Mutations in a nanobody modelled against a DUF3151 domain protein

The target, a DUF3151 domain-containing protein from Actinomycetota: MSDEALVDALSQAVISGRRDAVAAVVADWPRHLAGWACLGDLGRDPMESYAAYRVGYHRGLDRLRQSGWRGSGYVRWQHPTNRGFLRSLAGLARIADLIGEQDEAERCELFLHQLDPGWSHTLLEEST

The starting binder, a 113-residue nanobody: QVQLVESGGGLVQPGRSLRLSCAASGYTVSYGYTAWYRQAPGKQRELVASIFASGYINYADSVKGRFTISRDNGKNTVYLQMNSLKPEDTAVYYCNVGFYSYWGQGTQVTVSS

Residues are numbered sequentially along each chain, not by an antibody scheme. The site on the target is mostly helical, with hydrophobic residues such as V14, I15, I95 and L98 among charged ones such as D41, R94 and E125. At the start, the binder's CDR2 lies along target R44, D45 and P46. Its CDR3 reaches target D41, R94, I95, L124 and T128, and its framework R45 forms a salt bridge with target E125.

All structures here are computed, and every effect comes from a model's assessment of the interface, not from a measurement. Each mutant is built on and compared with the reference, the best design so far.

The first mutant combines G32V in CDR1 with Y100H in CDR3. G32 has no steady contact with the target, while Y100 rests against target R94, H121 and L124. The predicted effect is positive, and both mutations enter the reference. V32 just brushes target V14, and H100 keeps only the L124 contact, so the contacts do not explain the gain. Valine may steady CDR1 by replacing a flexible glycine, or the smaller ring may fit more easily, but neither mutation is tested alone.

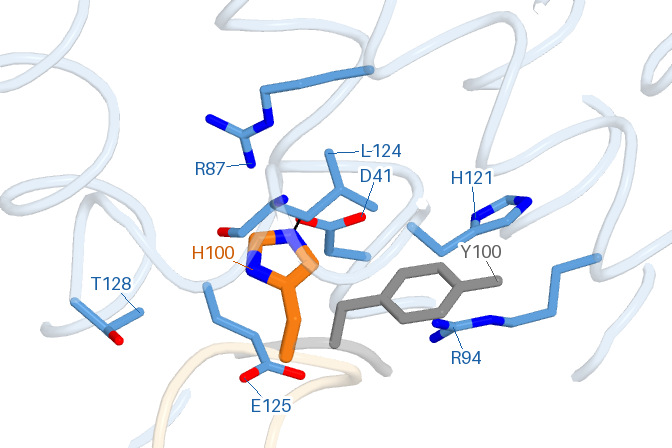
Y100H near target R94, H121 and L124, with the old side chain in gray, the new one in orange and target residues in blue. Dashes in these pictures mark polar contacts in a single prediction; a bond that most other predictions lack is treated as absent in the text.

Next come Y27F and S54D. Y27, in CDR1, grazes target I15. S54, in CDR2, hydrogen bonds to the backbone of target R44 and sits against target D45. Here the predicted effect is strongly negative, and the model cannot place the binder with confidence. Aspartate would bring a negative charge next to D45 and cannot donate a hydrogen bond as serine does. That seems a likelier cause than the loss of a peripheral hydroxyl at 27, although the two are not separated.

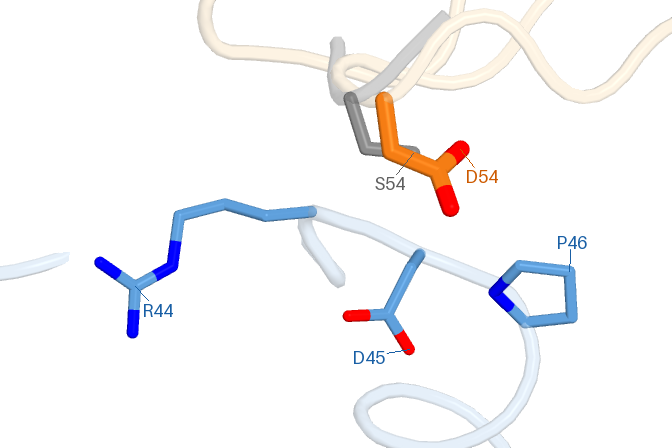
S54D beside target R44, D45 and P46.

F52H and F99P alter an aromatic residue in each of CDR2 and CDR3. F52 lies against target R44, D45, P46, I95 and L98, and F99 against target D41, Y53, R94 and I95. The pair has a large negative predicted effect, with no reliable binding pose. Histidine is smaller and more polar than phenylalanine, and proline removes the aromatic ring while constraining the backbone. Either could disrupt the hydrophobic packing around target I95.

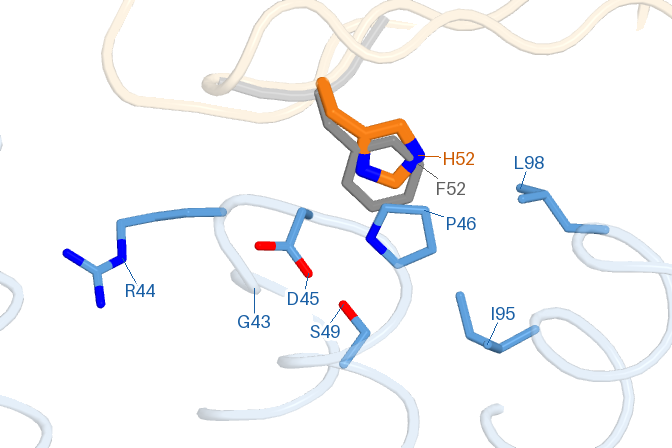
F52H near target R44, P46, I95 and L98, with the mutant laid onto the reference pose.

S101Y is a single mutation in CDR3, where the serine hydrogen bonds to target T128 through backbone. Its predicted effect is positive, and Y101 is carried forward. The ring lies against target V14, D41 and T128, and the tyrosine hydrogen bonds to target D41 and R87. It probably fills space that serine leaves empty, while its hydroxyl reaches charged partners. This apparently outweighs the loss of contact between binder Y31 and target G17, and between binder F99 and target Y53.

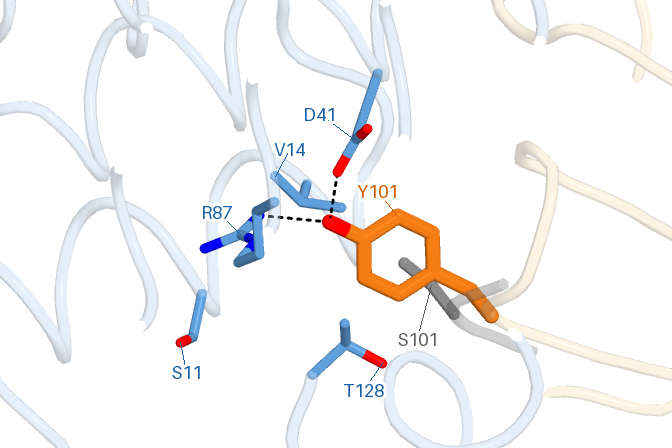
S101Y among target V14, D41, R87 and T128.

The following mutant carries V32E and F99Y. V32 lightly touches target G17 and L42, and F99 is seated against target D41, R94 and I95. The prediction is sharply negative and leaves the binder's position uncertain. Glutamate would put a charge by an uncharged patch, and the tyrosine hydroxyl may find no room where phenylalanine fits. Either or both could be responsible.

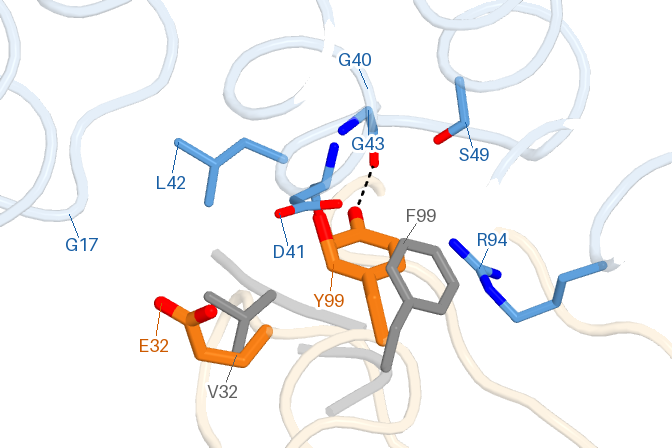
F99Y and V32E, with target G17, D41, L42 and R94.

F52L and Y56I replace two CDR2 rings with branched aliphatic side chains. F52 covers target R44, D45, P46 and L98, and Y56 leans on target P46. A strongly negative predicted effect follows, and no dependable pose emerges. Both replacements are hydrophobic, which suggests that shape matters too. Flat aromatic faces pack well against proline, and this mutant removes them from around P46.

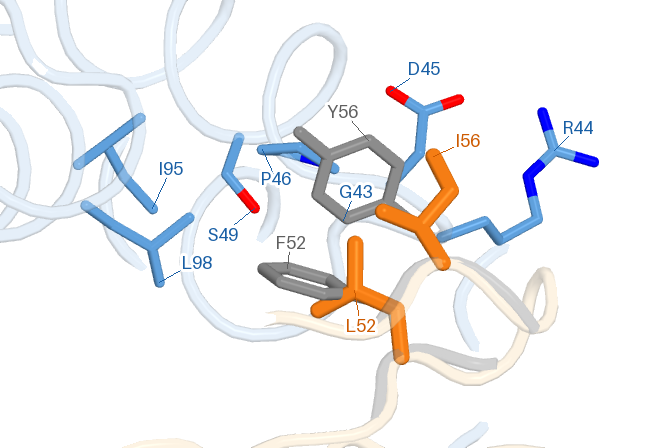
F52L and Y56I around target P46 and L98, with the mutant superimposed on the reference pose.

F52L is then paired with A53L. F52 has the same contacts as before, and A53 sits against target R44. Again the predicted effect is negative by a wide margin, without a trustworthy pose. A leucine at 53 may crowd the close approach of CDR2 to R44. This mutant keeps Y56 and still fares badly, which casts suspicion on the shared F52L without isolating it.

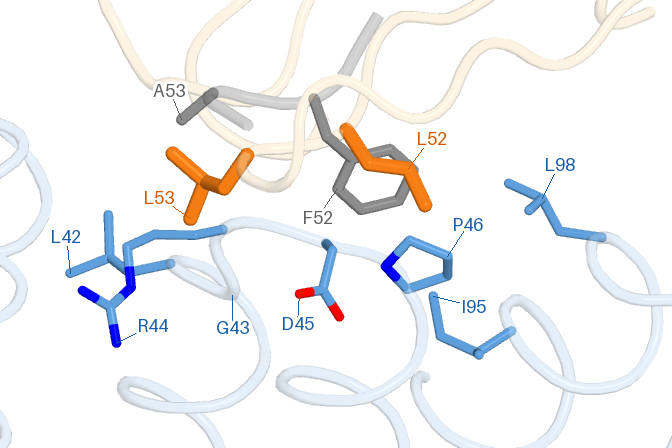
F52L and A53L beside target R44, D45 and P46, with the mutant laid onto the reference pose.

G98A and Y102L lie toward opposite ends of CDR3. Binder G98 makes no steady target contact, and Y102 only skims target I15. The predicted effect is large and positive, so both mutations join the reference. A98 lightly touches target V14 and D41, while L102 has no steady contact. More happens elsewhere: binder Y31 regains target G17, binder H100 makes a backbone hydrogen bond with target T128, and binder Y101 extends its packing to target S11. The benefit may be indirect, with alanine stiffening the loop or leucine letting it settle, and it cannot be assigned to either alone.

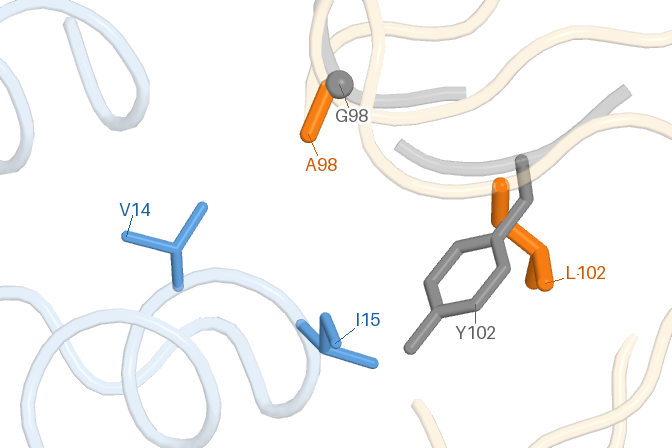
G98A and Y102L near target V14 and I15.

Y101I changes a residue that now packs against target S11, V14, I15, D41 and T128 and hydrogen bonds to target D41 and R87. The predicted effect is heavily negative. I101 retains only V14 and I15. The binder also loses its Y31 contact with target G17 and the hydrogen bonds from H100 to target T128 and from W103 to target E125. Isoleucine can serve the hydrophobic side of this site, but it seems to lack the reach and the polar tip needed for the charged side.

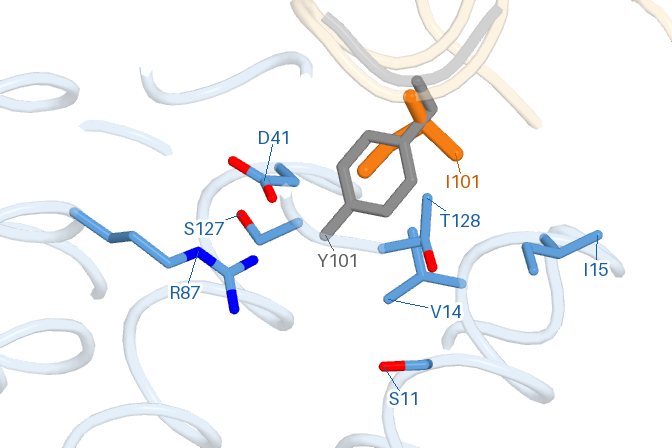
Y101I with target V14, I15, D41 and R87.

Another mutant combines F52T with H100P. F52 rests on target R44, D45, P46 and L98, while H100 packs against target L124 and hydrogen bonds to its backbone and to target T128. This gives a large negative predicted effect, and the model finds no convincing placement. Threonine offers little of phenylalanine's surface, and proline has neither a backbone NH nor a polar side chain. Both loops plausibly suffer.

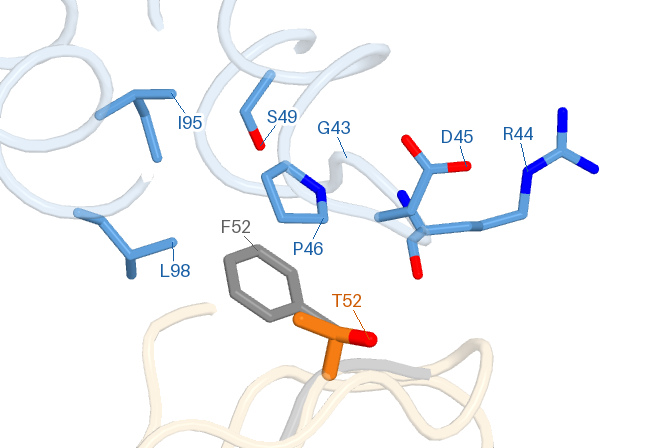
F52T near target R44, P46 and L98, with the mutant superimposed on the reference pose.

F99R, made alone, replaces the ring that lies against target D41, R94 and I95. The predicted effect is strongly negative. R99 still touches D41, but it loses I95 and puts its positive charge close to that of R94. Binder N58 gains contact with target L98, while the same Y31, H100 and W103 interactions lost with Y101I disappear. Charge repulsion and poorer hydrophobic packing probably outweigh any attraction to D41.

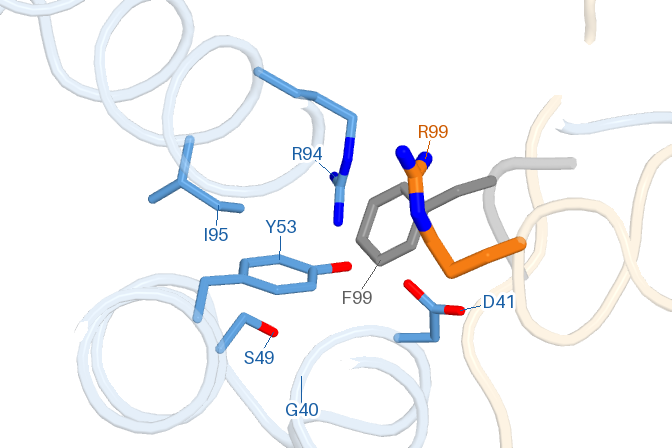
F99R among target D41, R94 and I95.

F52Y adds only a hydroxyl to the ring that contacts target R44, D45, P46 and L98. Its predicted effect is large and negative. Y52 keeps all of these partners, so its own contacts do not explain the drop. Elsewhere, binder N58 and H100 gain target L98 and E125 respectively, but binder F99 loses target I95, binder Y31 loses target G17, and binder W103 no longer hydrogen bonds to target E125. Making room for the hydroxyl may shift the whole binder out of its fit.

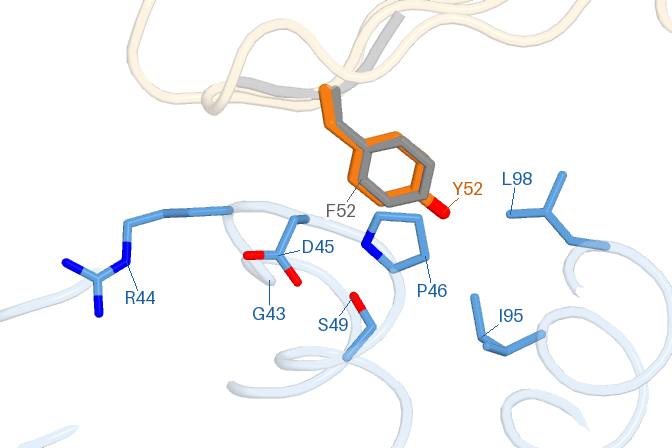
F52Y with target R44, D45, P46, I95 and L98.

V32T and F52P are made together. V32 has light contact with target V14, G17 and L42, and F52 occupies its usual place by target P46 and L98. The prediction is steeply negative, with no well-defined pose. Threonine is close to valine in shape, so suspicion falls mainly on the proline, which removes the aromatic surface and may distort CDR2. A contribution from V32T cannot be excluded.

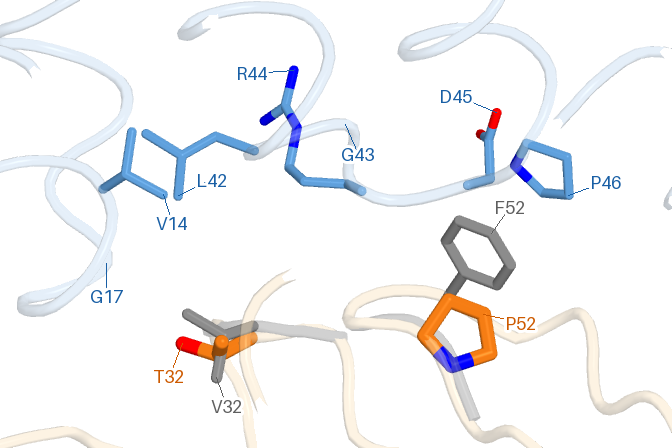
F52P and V32T near target V14, L42, R44 and P46, with the mutant laid onto the reference pose.

F52V comes with Y101H. F52 packs along target R44 to P46 and against L98, while Y101 spans target V14, I15, D41 and R87. The predicted effect is negative and large, and the pose is unreliable. Valine is probably too small to stand in for the ring at 52. Histidine can form hydrogen bonds, but it is shorter than tyrosine and may not reach D41 and R87. Their separate costs are unknown.

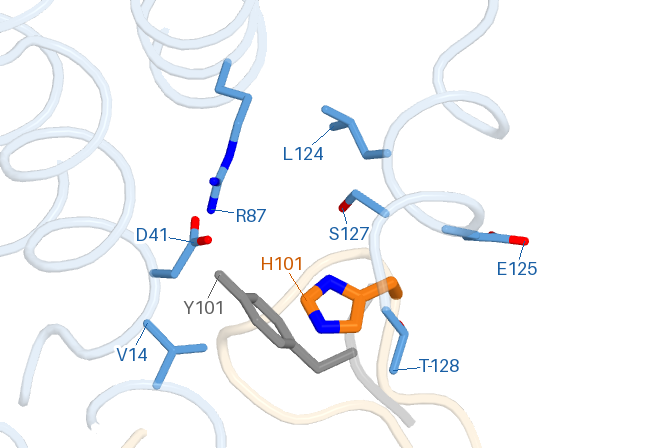
Y101H near target V14, D41 and R87.

A53G and F99G each remove a side chain. A53 packs against target R44 and shares a backbone hydrogen bond with it, and F99 contacts target D41, R94 and I95. Together they have a strongly negative predicted effect. G53 only grazes R44, and G99 only grazes D41. Binder V32 and N58 pick up target L42 and L98 respectively, but binder Y31 loses target G17 and binder Y101 loses target S11 and I15. The gap left at 99 is a likely cause, perhaps compounded by looser loops.

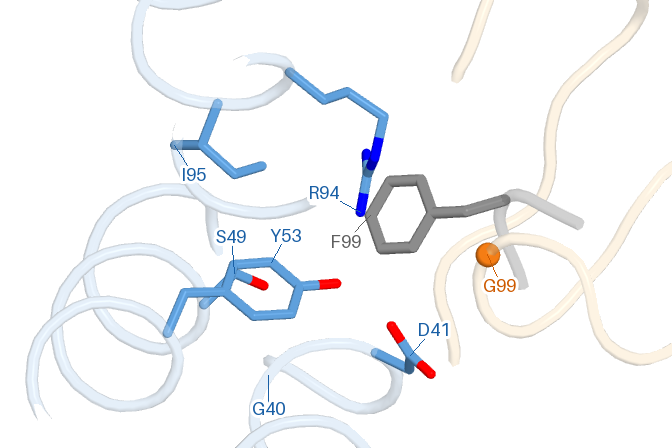
F99G with target D41, R94 and I95.

The best design is the reference carrying G32V, G98A, Y100H, S101Y and Y102L. It is predicted to be far better than the start, with a confidently modelled interface.

Its sequence: QVQLVESGGGLVQPGRSLRLSCAASGYTVSYVYTAWYRQAPGKQRELVASIFASGYINYADSVKGRFTISRDNGKNTVYLQMNSLKPEDTAVYYCNVAFHYLWGQGTQVTVSS

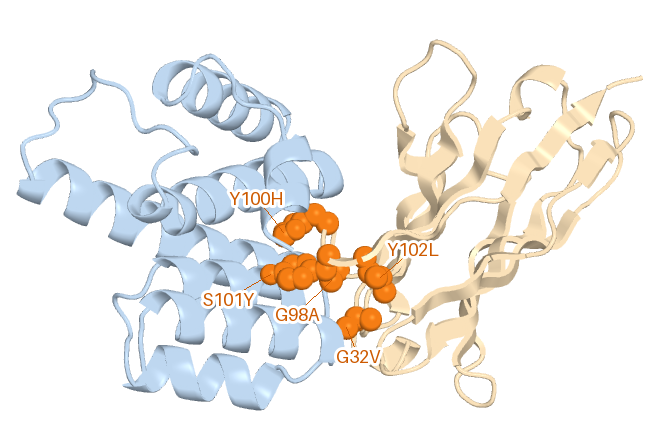
The whole final complex, with the target in pale blue, the binder in pale orange and the side chains that differ from the start as orange spheres.

For this target, the predictions favor an interface built on three aromatic binder residues. Position 52 suits phenylalanine, packed against target R44, D45, P46 and L98. Every mutant that replaces it fares far worse, although only tyrosine is tested alone. Position 99 also suits phenylalanine, an uncharged ring between target D41, R94 and I95. Position 101 suits tyrosine, whose ring covers target V14 and I15 and whose hydroxyl can reach target D41 and R87.

Around these, the favored design keeps small A53 and S54 close to the backbone of target R44, Y56 on target P46, and framework R45 and W103 at target E125. Its H100 engages target L124 and T128, though H100 with V32, like A98 with L102, is supported only as a pair. The predictions argue against a hydroxyl on the ring at 52, a positive charge at 99 beside target R94, and a short or purely aliphatic side chain at 101. Less certainly, because the evidence comes from double mutants, they also discourage acidic residues at 32 and 54 and prolines at the main contact positions.